Side chains at the interface of a minibinder and a zinc ribbon protein

The target is a bacterial protein annotated as a putative zinc ribbon domain-containing protein. Its binding site combines a helical stretch near the C-terminus, the loop leading into that stretch, and the first few residues of the chain.

Target sequence: MGKFDNFCQSCGMPMEKDPGNGGTNTDGSKSQKYCSYCYQEGTFKDSFTRPSEMVAFVKTKLKEMNYGPLKRWFYTSHISQLERWKK

Starting minibinder, 92 residues: SPEHRAEENQIINEARDIIKKFKEMIATRDLEILEKARDLLREVIDIVKSFRAKQSRRGMRRIVRTLSRLLDTLNRVLDRIKEVIAELKAAQ

This is the structural model for those sequences.
Amino acid sequence: MGKFDNFCQSCGMPMEKDPGNGGTNTDGSKSQKYCSYCYQEGTFKDSFTRPSEMVAFVKTKLKEMNYGPLKRWFYTSHISQLERWKK
Amino acid sequence: SPEHRAEENQIINEARDIIKKFKEMIATRDLEILEKARDLLREVIDIVKSFRAKQSRRGMRRIVRTLSRLLDTLNRVLDRIKEVIAELKAAQ
Repeated sequence: MGKFDNFCQSCGMPMEKDPGNGGTNTDGSKSQKYCSYCYQEGTFKDSFTRPSEMVAFVKTKLKEMNYGPLKRWFYTSHISQLERWKK
Repeated sequence: SPEHRAEENQIINEARDIIKKFKEMIATRDLEILEKARDLLREVIDIVKSFRAKQSRRGMRRIVRTLSRLLDTLNRVLDRIKEVIAELKAAQ
């Protein structure tokens, strides 16, 4: 886990800002690793297989939230290091 | 155009916010955080340099001066990160 424990290990958003307080595991309990936007009933909602796909998707969402290009890069630069995408 | 000025101001304001985050990272005195911060800040500096070069080609003198001052600040923060990394490694 390490230094990014406070962030969704799929998309990189801060877990404390997730309105769903975590995604759901297969047993219905809340995930402590993955946010509600990414993870439901023990599976990822998206079909992405590479972190670059998540980076592009998150940048699009950040642009919709009126984040400029520097912050869009800043908040997505660590995604490839997150637990979902390691190996 | 007014749209271009809004984007230019957004980049400057975002860089200032990001500088605050780097200073918070320095305060942690965590070697892993700081080594990642160093690499990340080098990328931020490259992005801002690229944007400055674009504005320079467009003849946007005032924003180029502002971006140059911003780059000076970013480089000083990078130097401080390198200093703290060296201090922490020497204490190992």

All structures and outcomes described here come from a structure prediction model, and none has been checked by experiment.

In the starting design, helix 1 of the binder places Q10, I11, E14 and D17 along the target segment from N66 to K71, where loop turns into helix. Further along, binder I18 meets target L70 and F74, and binder F22 meets F74. On helix 2, binder L40, E43, V44 and I47 gather around target W73, while binder E32 and I33 lie against target K3. Mutations always refer to the binder, and each design is made from, and compared with, the best design so far.

1. Q10R/E14L scores below the starting design and is set aside. Binder Q10 hydrogen bonds to the backbone of target N66, and E14 to the backbone of target G68, L70 and K71. Leucine's side chain cannot make such bonds, and arginine has a different reach from glutamine. The model cannot place this variant reliably, and either mutation could be responsible.

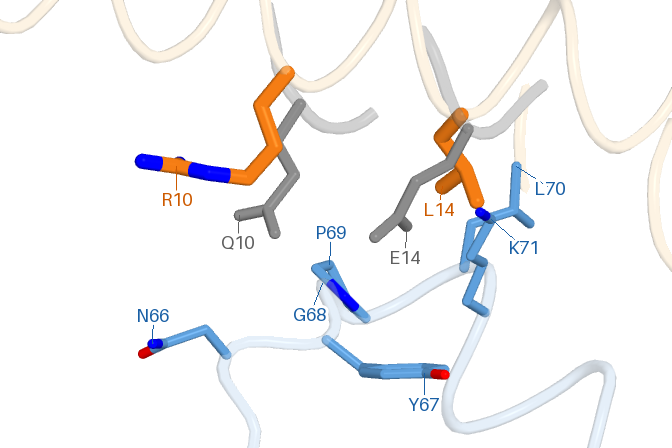
Q10R/E14L laid onto the earlier design's pose beside target N66 to K71, with old side chains in gray, new ones in orange and target residues in blue. Only one of the repeated predictions is pictured each time, with dashes for its possible hydrogen bonds; a bond that most other predictions lack is treated as absent in the text.

2. A15W/K36S is less likely to bind, by the model, than the starting design. Beforehand, binder A15 only grazes target L70, and binder K36 only grazes target K3. The pair adds bulk at one position and removes length and charge at the other, but the resulting complex is too uncertain to show which matters.

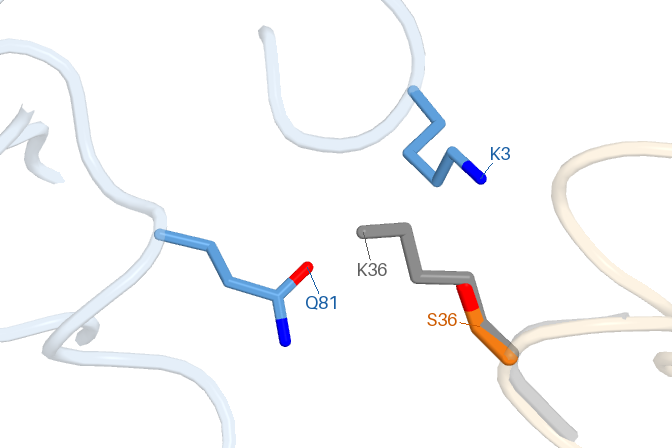
K36S near target K3 and Q81, with the variant superimposed on the earlier design's pose.

3. E43K is predicted to be advantageous, and this becomes the best design so far. Both glutamate and lysine rest against target W73, so the contacts alone do not explain the gain. One plausible reason is that an electron-rich indole ring suits lysine's longer hydrocarbon stem and positive charge better than it suits a carboxylate.

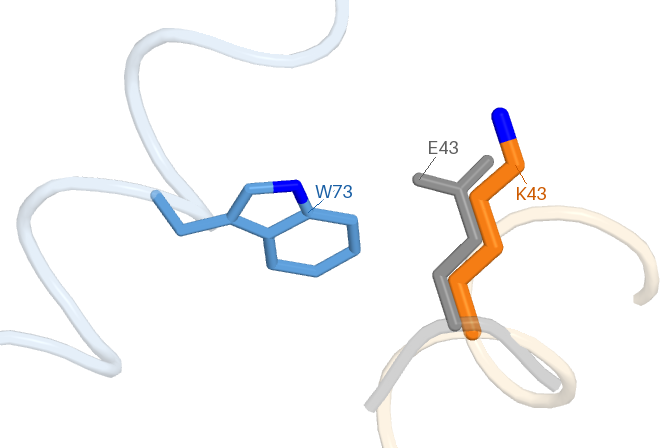
E43K beside target W73.

4. F22M scores below the E43K design. Binder F22 lies against target F74, and with methionine there the model finds no dependable arrangement of the two proteins. Methionine is hydrophobic too, which suggests that the flat, rigid ring offers a fit that a flexible chain does not.

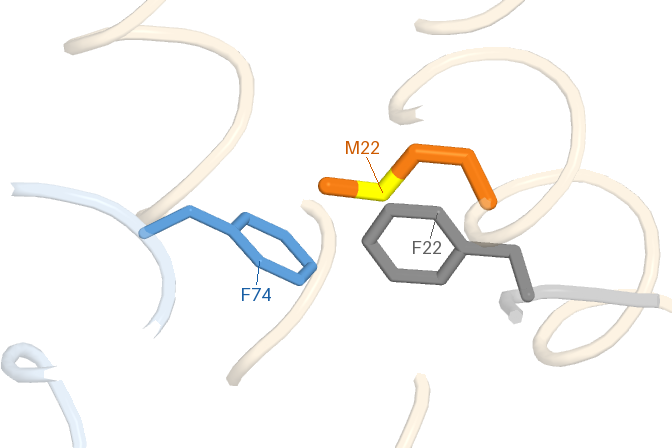
F22M with target F74.

5. A15W, now on its own, is predicted to be very damaging. The small alanine sits just within reach of target L70, and replacing it leaves the binder's position unresolved. A light contact need not mean there is space to fill: the likely problem is that tryptophan is too large here.

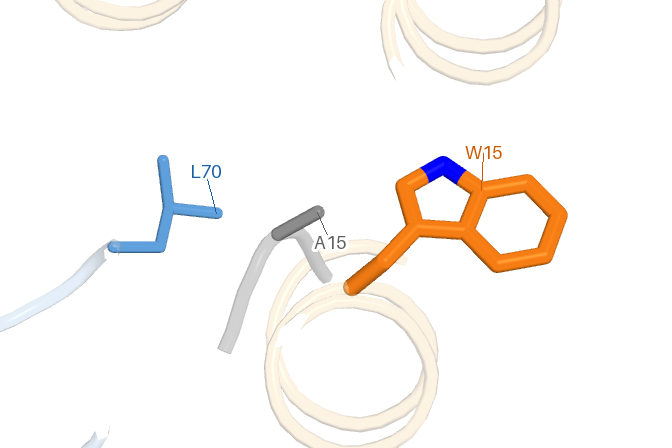
A15W next to target L70.

6. With E14I, the binder is far less likely to bind, by the model. Glutamate both nestles against target G68, L70 and K71 and hydrogen bonds to their backbone, whereas the isoleucine variant has no trustworthy placement. The first turn of a helix exposes backbone NH groups that suit a carboxylate, and a hydrocarbon side chain would presumably leave them without a partner.

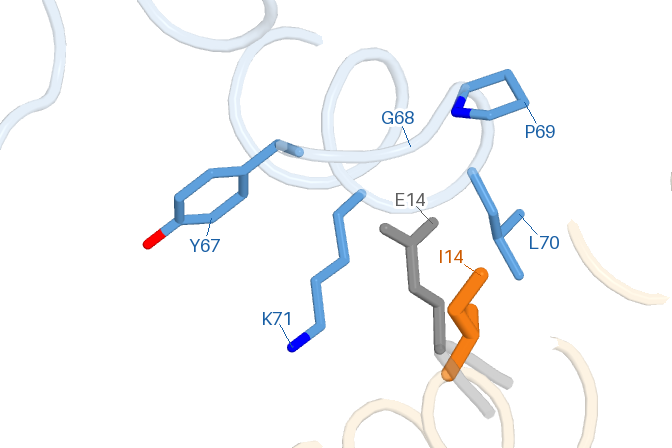
E14I overlaid on the earlier design's pose, alongside target Y67 to K71.

7. K36Y scores above the best design so far and is carried forward with E43K. In the E43K design, binder K36 has no consistent partner on the target, but tyrosine settles against target K3 and F4. Its ring offers a broad surface for both a lysine stem and another aromatic ring. Removing a positive charge near K3 may also help.

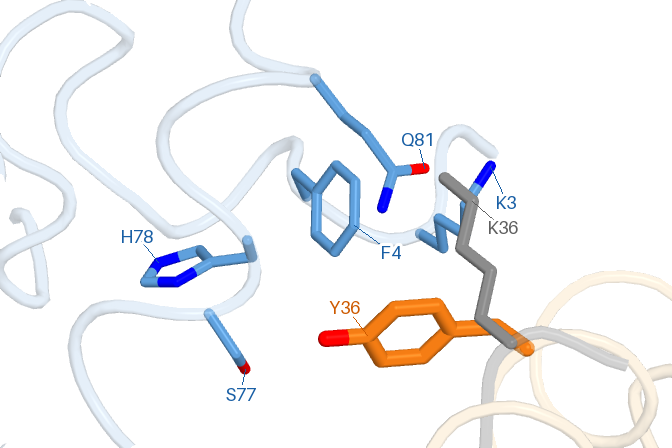
K36Y among target K3, F4, S77, H78 and Q81.

8. E14H scores far below the K36Y/E43K design. The model no longer docks the binder with any certainty once glutamate's bonds to the backbone of target G68, L70 and K71 are taken away. Histidine can hydrogen bond, but it is mostly neutral and differently shaped, so polarity alone appears insufficient.

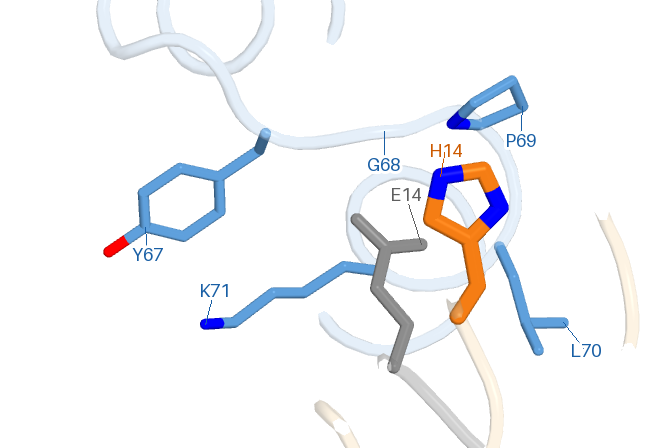
E14H and the target segment from Y67 to K71.

9. D17G is predicted to be damaging. Binder D17 lies against target K71 and forms a salt bridge with it, while glycine keeps no lasting contact. Loss of the charge pair is the simplest explanation, although glycine's flexibility may also destabilize helix 1.

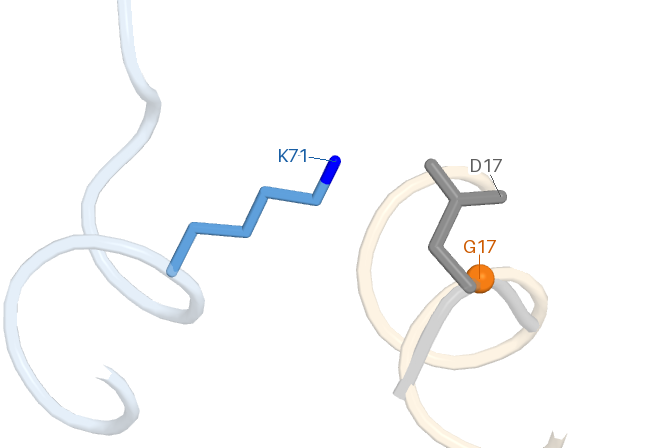
D17G beside target K71.

10. A15F/M25V makes the design much less likely to bind, by the model. Binder A15 and M25 make only marginal contact with target L70 and F74, respectively, and the variant's contacts cannot be read with confidence. Phenylalanine may crowd the interface, and valine is a poorer helix former than methionine, but this design does not separate the two effects.

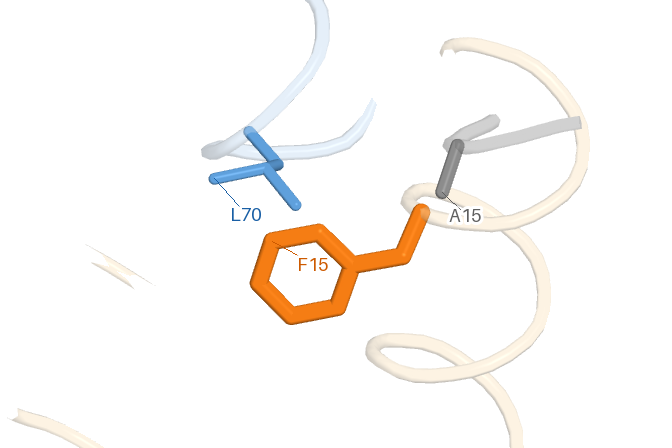
A15F shown with target L70.

11. D30A is predicted to be tolerated, scoring about level with the best design so far, and is not kept. Binder D30 sits in a loop and just brushes target M1, and alanine makes no regular contact. An unchanged outcome fits a position at the edge of the interface.

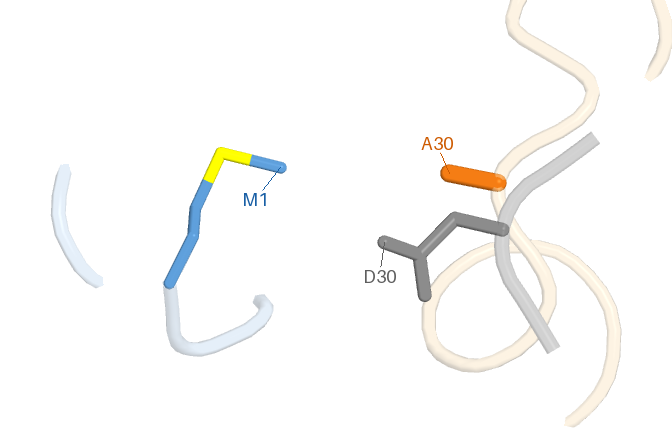
D30A near target M1.

12. F22R/M25V scores far below the best design so far. Both binder positions face target F74, F22 closely and M25 only faintly, and the variant has no well-defined binding mode. Putting a charged group in place of the ring probably spoils a hydrophobic contact, in line with F22M, though M25V may contribute.

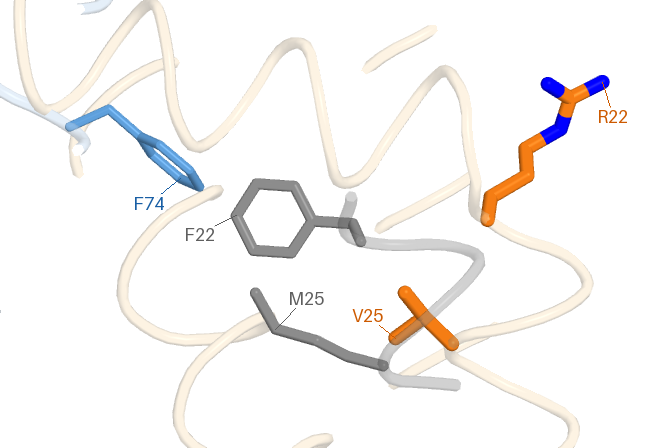
F22R/M25V laid onto the earlier design's pose next to target F74.

13. I18V/E32W is predicted to be strongly damaging. The shorter valine keeps isoleucine's contact with target F74 but no longer reaches L70. Tryptophan at binder position 32 touches target K3 and F4 but gives up glutamate's salt bridge with K3, and binder Y36 loses its own contact with K3. The new aromatic contact apparently cannot offset these losses, though the blame cannot be assigned to one mutation.

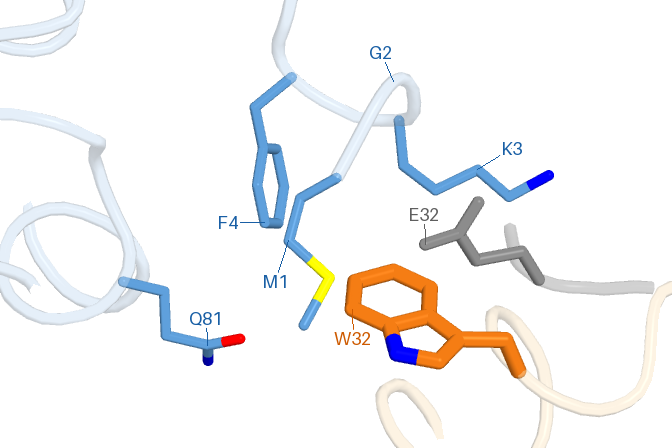
E32W with target M1 to F4 and Q81.

14. E14Q/Y36I is far less likely to bind, by the model. It alters both the glutamate bonded to the backbone of target G68, L70 and K71 and the ring lying on target K3 and F4, and no reliable complex emerges. Glutamine keeps glutamate's shape without its charge, which hints that the charge matters, but the loss of the tyrosine could also account for the result.

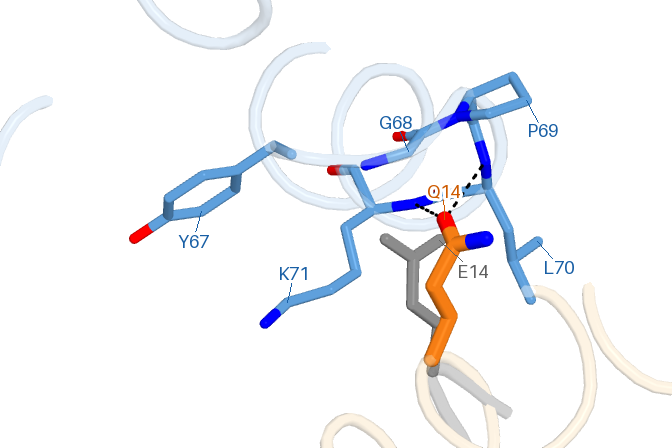
E14Q alongside target Y67 to K71.

15. A15F alone scores far below the best design so far. Phenylalanine makes fuller contact with target L70 than alanine does, binder E32 gains a hydrogen bond to the backbone of target K3, and binder Y36 trades target K3 for H78. Meanwhile, binder Q10 loses its hydrogen bond to target N66 and its contact with G68. Such scattered changes suggest that the large ring shifts the whole binder, consistent with the crowding inferred for A15W.

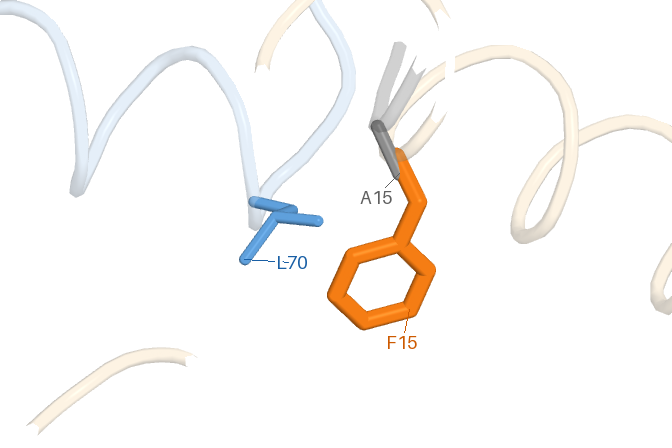
A15F beside target L70.

16. I11F/D30N is more likely to bind, by the model, and both mutations are carried forward. In the K36Y/E43K design, binder I11 only skims target L70, whereas phenylalanine sits against it. Asparagine at position 30 stays as loosely associated with target M1 as aspartate, and binder E14 loses its hydrogen bond to target L70 while keeping those to G68 and K71. Better hydrophobic cover of L70 is a plausible explanation, but neither mutation is tested alone, so the gain belongs to the pair.

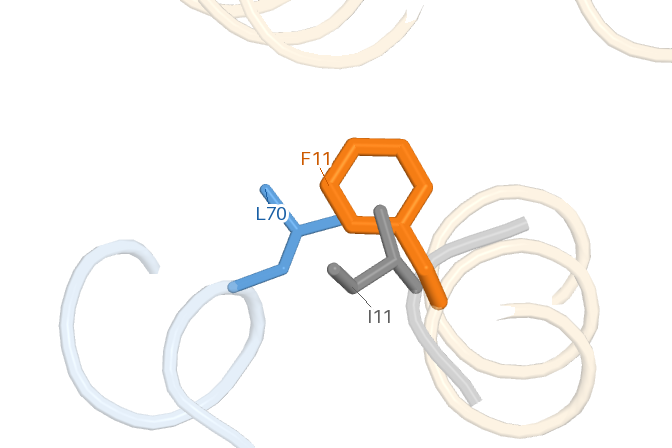
I11F next to target L70.

17. N30T scores about the same as the new best design so far, so N30 stays. The faint contact with target M1 fades with threonine, at no apparent cost. Together with D30A, this suggests that the interface depends little on this loop side chain.

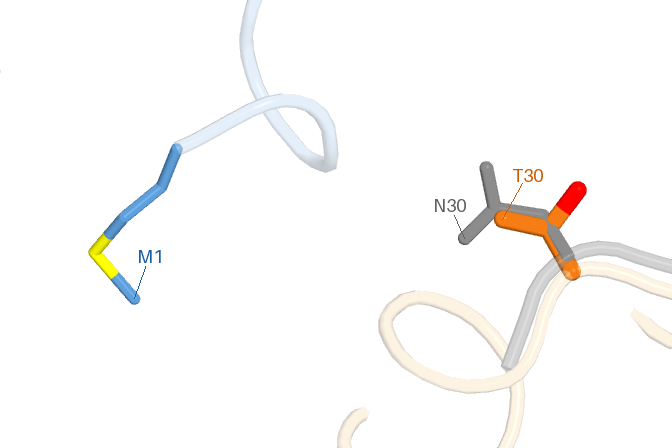
N30T near target M1.

18. E14L by itself is predicted to be severely damaging. Binder E14 still touches target G68, L70 and K71 and bonds to the backbone of G68 and K71, and with leucine the model cannot settle on a placement. As with isoleucine and histidine, the likely cause is the absence of a carboxylate at the start of the target helix.

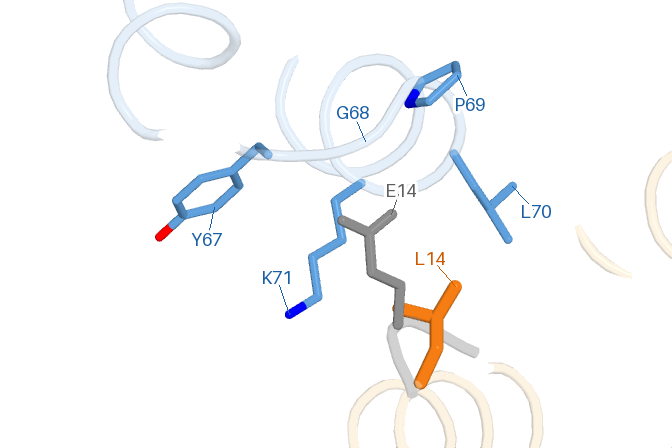
E14L with target Y67 to K71.

The best design overall is design 16, which carries I11F/D30N/K36Y/E43K. It scores far above the starting design, and its interface is predicted with confidence.

Final sequence: SPEHRAEENQFINEARDIIKKFKEMIATRNLEILEYARDLLRKVIDIVKSFRAKQSRRGMRRIVRTLSRLLDTLNRVLDRIKEVIAELKAAQ

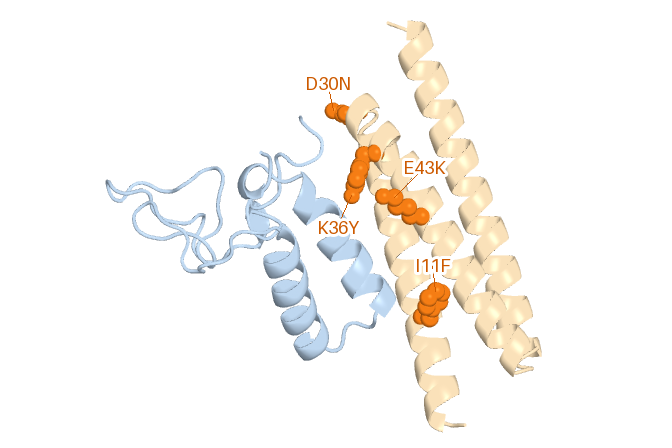
The whole final complex, with the target in pale blue, the binder in pale orange and the side chains of I11F/D30N/K36Y/E43K as orange spheres.

Against this target, the predictions favor a polar anchor beside a hydrophobic patch. The anchor is glutamate at binder position 14, bonded to the backbone where the target helix begins. It is flanked by Q10, which bonds to the backbone of target N66, and D17, which pairs with target K71. The patch of target L70, W73 and F74 is covered by phenylalanines at binder positions 11 and 22, isoleucine at 18, and the aliphatic L40, V44 and I47, although these last three are never varied. The model also prefers lysine to glutamate at binder position 43, beside target W73, and tyrosine to lysine at 36, against target K3 and F4.

The predictions disfavor hydrophobic residues or histidine at binder position 14, large rings in place of alanine at 15, glycine at 17 and loss of the aromatic ring at 22. Position 30 accepts each of the small side chains tried. Added bulk is favored only where it appears to reach the target without displacing the contacts around it.